# A minibinder against RNA 2',3'-cyclic phosphodiesterase

The target, from Candidatus Marinimicrobia: MMIRTFIAIELPVEVKRVVRQIQDQLGGSIEGIKWVKQENIHLSVKFLGNVEENGINDIADAVKNAVKESSVMNLKTGHLGAFPNEKRPRILWLGVEGDVREFISMSKNCELELAKLGYEIDDRENKPHITIGRIRSTKKQKSVINILKDIHIESILFKVDALKLMRSELNRNGAVYTNLQSVKLDK

The 87-residue starting binder: MSRRERSLRRLRRILRDLREEHKNNKELSRIIEELFRAVERGNLREIIRLLRRLLNNPDLPEDYKDELYYIEHDLEQELYDDNDDDD

Structure prediction before any mutation:
């Protein structure tokens, strides 16, 4: 059986509350935006796509090897940004600060360990960010530079002590995420 | 492997997953099959146009959107780099 799978960090409720406050402040100011649901707010590490259910334990073992040298990370909510840029935004995100170098190193180790199982390496640097909304392509797309400058962002410190293997299922109300396994950072 | 080739390989993998998941969705299936053909031909302009249609389809799962936006952006950069060779 194929399971849509990704690797992520679960965020504490106070970080999700900050994201909700940002989404509320933005409201309807950005045409075509679809907000990420509160229950789906996370910090993504790697999207795997469809995975054989009997391969989930091997993925968990690869992730365990990847984080073997990783300590608990201290992160902090940062600034808003957009991909590919604020002039032509497609993804709206809340940046993450703190032990960013450690996060990127851990993410690279995940890429290398999963490559041993046949997963493609993504060589883009994975700077940590929290997707808060996605913008449909329209001819009326406008810069969000001035919109984002006015947003109040509460700075929240949080710890990362585990990676989660998440299953994604689509139902009539959107994507539903469930935890398949948890891989703890050793220190 | 070049940025173009990596992006197209990743796109092919995503399209295979979507084809199976949405085989009963006529509109998504049509876009997906057109994308497979455009990828086989290597027609970046057509691939980008079709990616935009896919990304705007309301039945596309959210999980794929970030990866598809990244792929769209990388292929746009390839297309503009090719056109700038006139300088």
């Amino acid at each position: 059986m194929m399971i849509r799978t990704f690797i992520a960090i679960e965020l504490p409720v106070e970080v999700k509350r900050v994201v909700r406050q940002i989404q509320d402040q933005l409201g309807g100011s950005i045409e075509g935006i679809k907000w990420v649901k509160q229950e789906n707010i996370h910090l993504s590490v790697k999207f795997l796509g469809n995975v054989e259910e009997n391969g989930i334990n091997d993925i968990a073992d690869a992730v365990k090897n990847a984080v073997k040298e990783s300590s608990v990370m201290n992160l902090k909510t940062g600034h808003l940004g957009a991909f590919p840029n604020e002039k032509r935004p497609r993804i709206l995100w809340l940046g993450v600060e703190g032990d960013v170098r450690e996060f990127i190193s851990m993410s690279k180790n995940c890429e290398l360990e999963l490559a041993k199982l046949g997963y493609e390496i993504d060589d883009r640097e994975n700077k940590p960010h929290i997707t808060i909304g996605r913008i449909r392509s329209t001819k009326k797309q406008k810069s969000v530079i001035n919109i984002l400058k006015d947003i109040h962002i509460e700075s929240i410190l949080f710890k990362v002590d585990a990676l989660k293997l998440m299953r994604s299922e689509l139902n009539r109300n959107g994507a539903v995420y469930t935890n398949l396994q948890s891989v703890k950072l050793d220190k | 492997m070049s940025r173009r080739e990596r992006s197209l390989r990743r796109l092919r993998r995503i399209l295979r997953d979507l084809r199976e998941e949405h085989k009963n969705n006529k509109e998504l299936s049509r876009i997906i099959e057109e994308l497979f053909r455009a990828v086989e031909r290597g027609n970046l302009r057509e691939i980008i146009r079709l990616l935009r249609r896919l990304l705007n389809n309301p039945d596309l799962p959210e999980d794929y959107k970030d990866e598809l936006y990244y792929i769209e952006h990388d292929l746009e950069q390839e297309l503009y780099d090719d056109n700038d060779d006139d300088d």

The target site combines nonpolar strand residues (Phe47, Phe83, Ile91), several arginines and an acidic stretch of loop from Glu120 to Asp123. Binder helix 4 lies across the strands, helix 1 meets the acidic stretch, and helix 3 sits near target Arg90 and Ser137.

All structures and binding effects here are computed, not measured. Each trial mutates the current lead, the best design so far. Residues belong to the binder unless marked as the target's.

## Trial 1

Consider tyrosine in place of Asn56 and phenylalanine in place of Tyr70. Relative to the starting binder, predicted affinity is lowered.

Tyr56 keeps the hydrogen bond to target Ser137's backbone and covers more of that loop, but Phe70 loses touch with target Ile91. Either mutation could be responsible, and neither is kept.

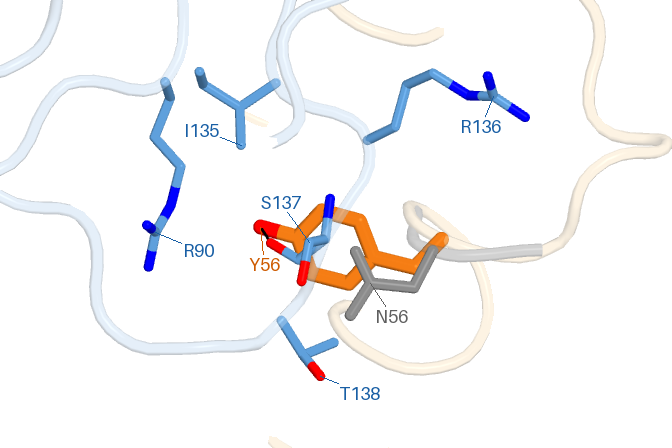
Tyrosine (orange) in place of Asn56 (gray), with target residues including Arg136, Ser137 and Thr138 in blue. The close-ups each come from a single predicted structure, whose polar contacts are dashed; only those that persist from model to model count as bonds in the text.

## Trial 2

With phenylalanine in place of Asp17 and leucine in place of Asp74, modelled association is on par with the current lead.

The pose shifts. Position 17 trades a hydrogen bond to target Asn50 for packing against target Phe47, Leu48 and Gly49, while position 74 trades its salt bridge with target Arg124 for simple contact. These exchanges may cancel, and the lead stands.

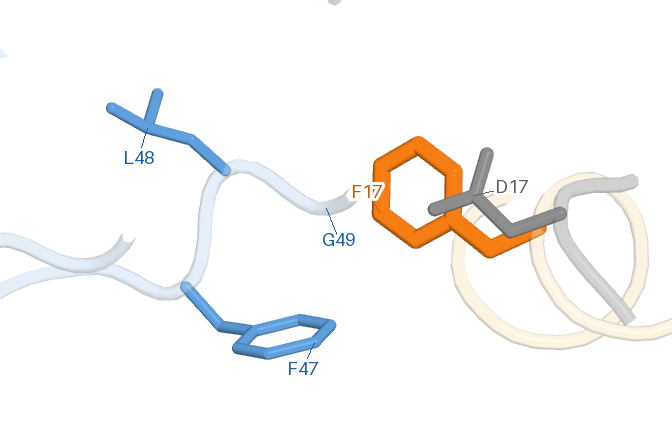
Phenylalanine in place of Asp17 near target Phe47, Leu48 and Gly49, the old binder overlaid on the new pose.

## Trial 3

Where tryptophan stands in place of Arg52, glutamine in place of Glu62 and arginine in place of Asp66, predicted affinity falls sharply.

Trp52 and Gln62 both find contacts, but Arg66 turns to target His129, abandoning target Ile91 and the salt bridge with target Arg134. Reversing a charge beside that arginine is a plausible cause. All three are dropped.

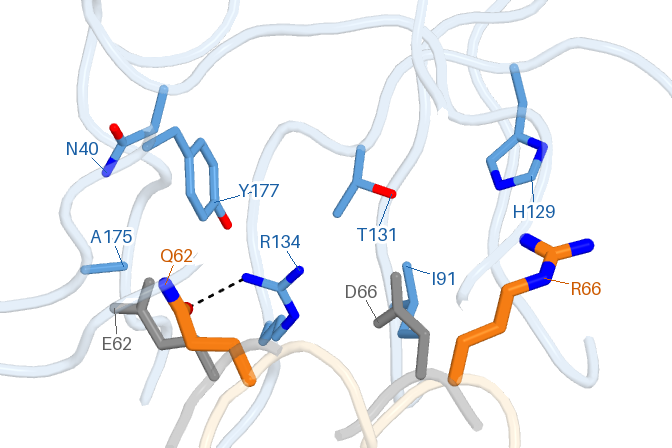
Arginine in place of Asp66 and glutamine in place of Glu62, near target His129 and Arg134.

## Trial 4

Consider glutamate in place of Asp63, arginine in place of Asp66 and glutamine in place of Glu76. Computed affinity is greatly lowered, and the lead stands.

The original helix 4 acids pair with target Arg4, Arg134 and Arg88, respectively. The variant cannot be placed reliably, so its contacts offer no explanation, though Arg66 is common to both steep losses.

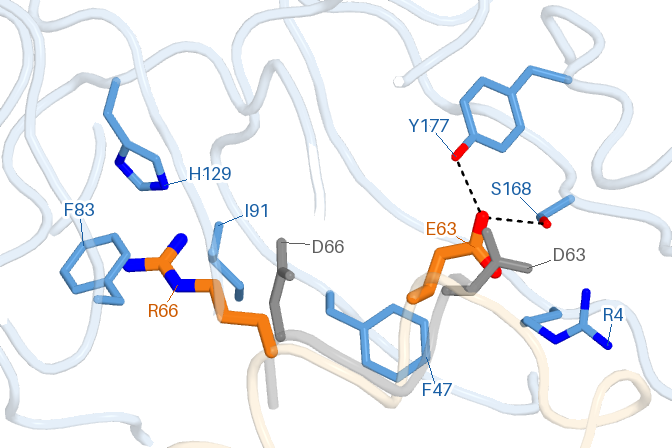
Glutamate in place of Asp63 and arginine in place of Asp66, with target Arg4, Phe47 and Ile91.

## Trial 5

For the binder carrying isoleucine in place of Arg13, tryptophan in place of Tyr64 and tyrosine in place of Glu76, predicted association is disfavored relative to the current lead.

Position 13 moves from target Tyr119 to its neighbor, Trp64 loses target Arg4, and Tyr76 forfeits the salt bridge with target Arg88. The lost arginine contacts may both matter. The set is discarded.

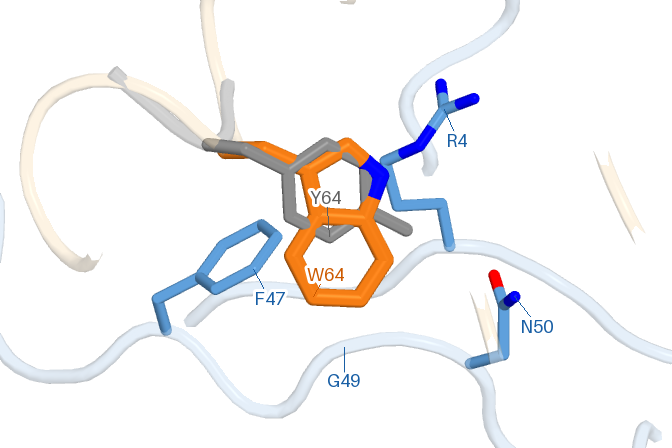
Tryptophan in place of Tyr64, near target Arg4, Phe47 and Gly49.

## Trial 6

With glutamine in place of both Asp66 and Glu67, and methionine in place of Tyr70, modelled affinity slips.

The neutral amides give up salt bridges with target Arg134 and Arg124, and Met70 misses target Ile91. Helix 4 seems to lose both charge pairing and fit, and nothing is carried forward.

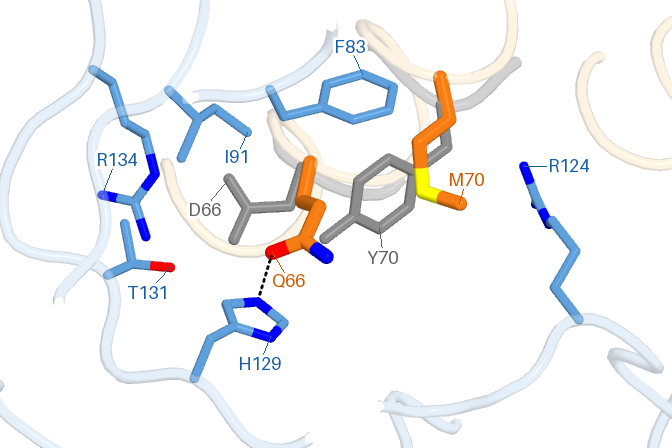
Methionine in place of Tyr70 and glutamine in place of Asp66, near target Phe83, Ile91 and Arg134.

## Trial 7

Consider phenylalanine in place of Leu8, lysine in place of Arg10 and glutamate in place of Asn56. Predicted affinity is neither clearly raised nor lowered.

Position 8 makes no lasting contact either way, and lysine preserves the salt bridge with target Asp122. Glu56 still rests against target Ser137, without the hydrogen bond. The starting binder remains the lead.

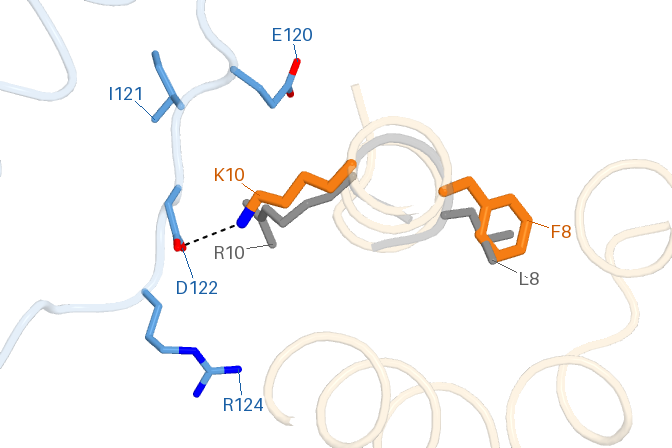
Lysine in place of Arg10 and phenylalanine in place of Leu8, with target Glu120 and Asp122.

## Trial 8

With glutamate in place of Asn56 and phenylalanine in place of Lys65, computed association is favored over the current lead. Both mutations are carried forward.

Lys65 touches only target Arg134, whereas the ring lies against target Arg90, Ile91, Arg134 and Arg136. Arginine's flat head and aliphatic stem both suit aromatic packing. Glu56 hydrogen-bonds to target Thr138's backbone, and the backbones of Asn57 and Leu60 engage target Arg136. Since trial 7 includes Glu56 without benefit, Phe65 is the likelier contributor, though it is not tested alone.

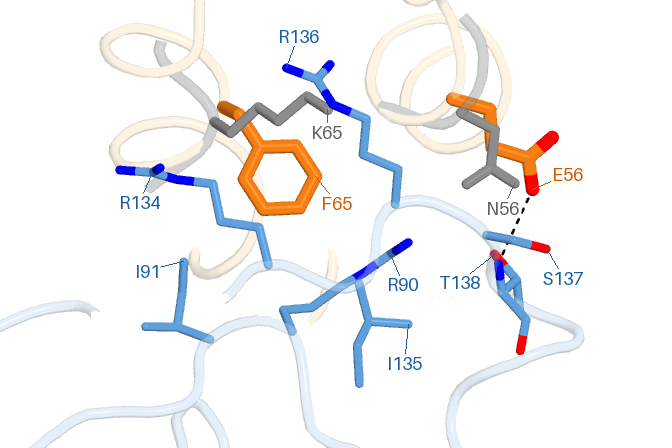
Glutamate in place of Asn56 and phenylalanine in place of Lys65, near target Ile91, Arg136 and Thr138.

## Trial 9

Where serine stands in place of Asp17, isoleucine in place of Glu56 and valine in place of Tyr64, the new lead's predicted affinity is preserved.

Ser17 hydrogen-bonds to target Asn50, Ile56 exchanges a hydrogen bond for broader loop packing, and Val64 retains target Arg4 and Phe47. These positions appear tolerant, but the lead is unchanged.

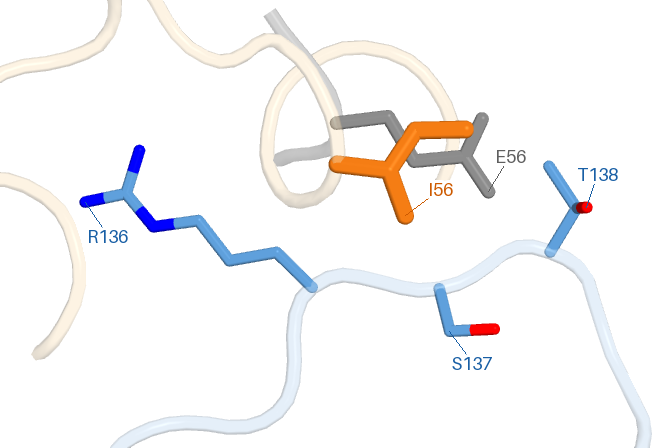
Isoleucine in place of Glu56, beside target Arg136, Ser137 and Thr138.

## Trial 10

Consider arginine in place of Glu62 and leucine in place of Glu72. Relative to the current lead, modelled affinity is lowered.

Salt bridges with target Arg134 and Arg90 disappear, and Arg62 approaches target Arg136. Repulsion probably compounds the lost attraction. Neither mutation is kept.

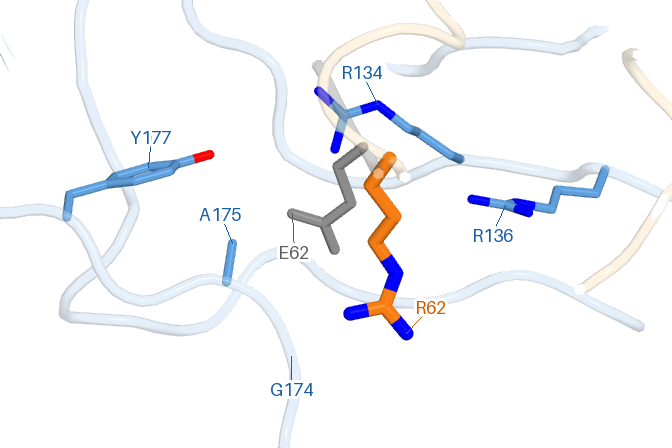
Arginine in place of Glu62, near target Arg134 and Arg136.

## Trial 11

For the binder carrying tyrosine in place of Arg13, glutamine in place of Glu21 and asparagine in place of Phe65, predicted association is strongly disfavored.

The small, polar Asn65 only grazes target Arg134 and Arg136, giving up the ring's packing. Helix 1 also exchanges salt bridges with target Glu120 and Arg4 for hydrogen bonds, so the cost may be shared. The lead stands.

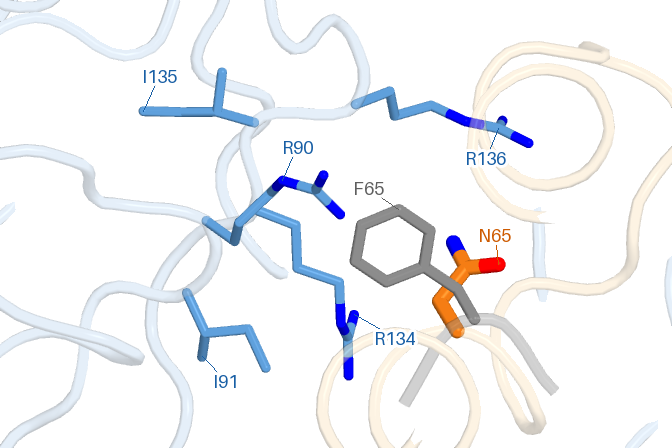
Asparagine in place of Phe65, with target Ile91, Arg134 and Arg136.

## Trial 12

With lysine in place of Arg10 and isoleucine in place of Glu72, computed affinity holds roughly steady.

Lys10 rests on target Glu120 instead of pairing with target Asp122, and Ile72 lets go of target Arg90. Both bridges seem dispensable, which points to Arg62 as the liability in trial 10. The lead is unchanged.

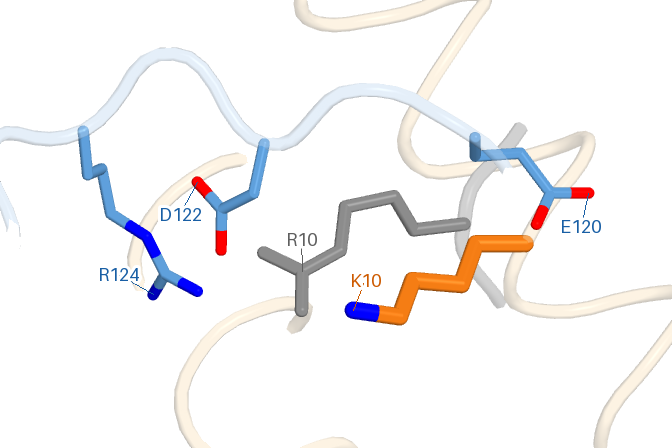
Lysine in place of Arg10, near target Glu120, Asp122 and Arg124.

## Trial 13

Consider glutamate in place of Arg52, valine in place of Leu55 and isoleucine in place of Tyr69. Predicted affinity is raised, and this variant becomes the current lead.

Arg52 sits near the like charge of target Arg88, whereas Glu52 forms a salt bridge with target Arg90. Position 55 leaves that arginine and bonds through its backbone to target Arg136. Ile69 retains packing against target Phe83, Arg90 and Ile91. Turning repulsion into attraction is a reasonable explanation, but no mutation is isolated.

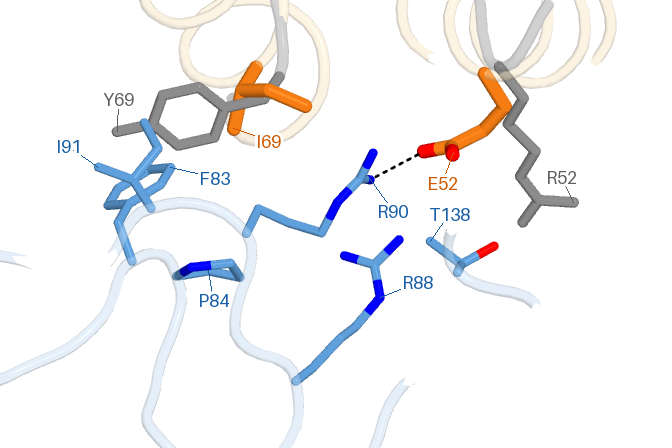
Isoleucine in place of Tyr69 and glutamate in place of Arg52, near target Phe83, Arg88 and Arg90.

## Trial 14

With aspartate in place of Glu62 and glutamate in place of Asp63, modelled association is on par with the current lead, which is retained.

Asp62 keeps the bridge with target Arg134 and adds target Arg136. Glu63 still engages target Arg4, Ser168 and Tyr177. Charge appears to matter more here than side-chain length.

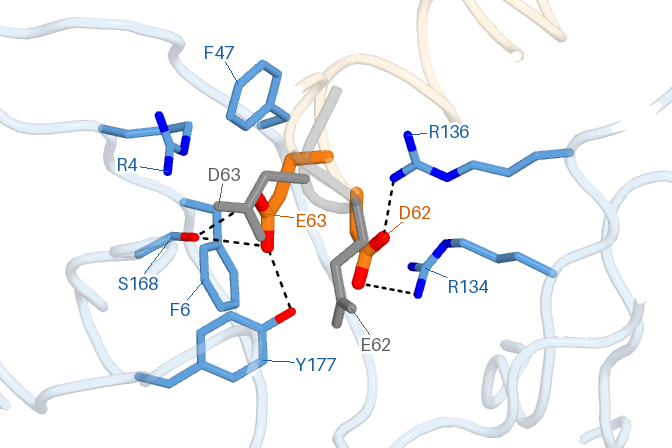
Glutamate in place of Asp63 and aspartate in place of Glu62, near target Arg4, Arg134 and Tyr177.

## Trial 15

Where aspartate stands in place of both Glu56 and Asn57, and proline in place of Glu72, predicted affinity slips.

Asp56 trades its hydrogen bond for a bridge with target Arg90, and Asp57 keeps its backbone bond to target Arg136. Pro72 loses a bridge with target Arg88. Since isoleucine is tolerated there, proline's disruption of helix 4 is a plausible cause. The set is dropped.

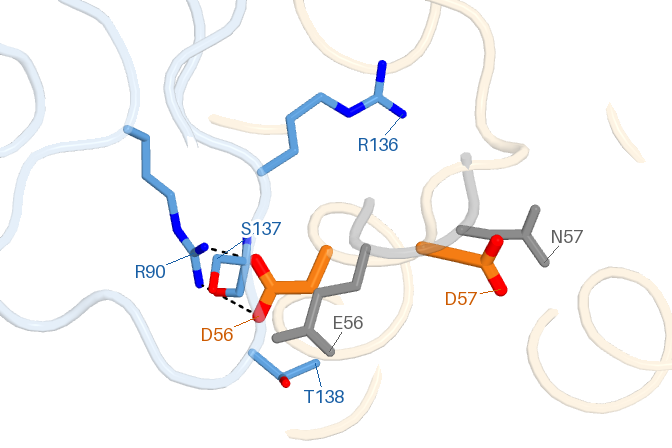
Aspartate in place of Glu56 and Asn57, near target Arg90, Arg136 and Ser137.

## What the target asks of a binder

The best design overall comes from trial 13. It carries Glu52, Val55, Glu56, Phe65 and Ile69, and is predicted to bind far better than the starting binder.

Its sequence: MSRRERSLRRLRRILRDLREEHKNNKELSRIIEELFRAVERGNLREIIRLLERLVENPDLPEDYFDELIYIEHDLEQELYDDNDDDD

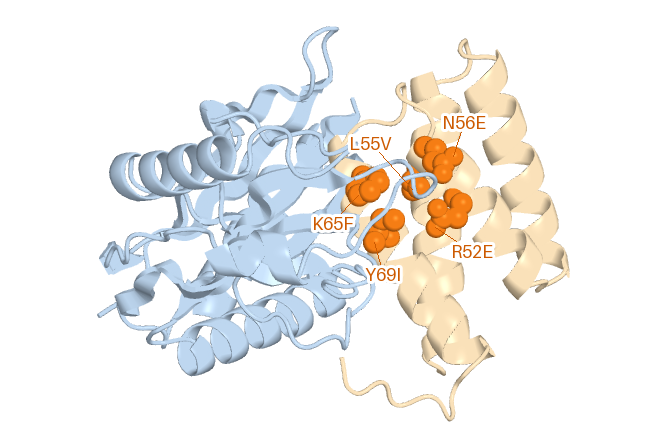
The final complex, target pale blue and binder pale orange, with side chains that differ from the start as orange spheres.

The predictions favor an interface carried by helix 4, with acids facing the target's arginines: either acid at 62 and 63, and aspartate at 66. Between these they favor an aromatic ring at 65, against target Ile91 and nearby arginines, and nonpolar packing from Ile69 and Tyr70 over target Phe83. Glu52 on helix 3 suits target Arg90, while Glu21 and Glu76 extend the charge pairing. Positions 10, 17 and 56 appear more forgiving.

The predictions disfavor designs with arginine at 62 or 66, neutral amides at 66 and 67, a small polar residue at 65, phenylalanine or methionine at 70, or proline at 72. Because every trial combines mutations, each of these preferences remains an inference.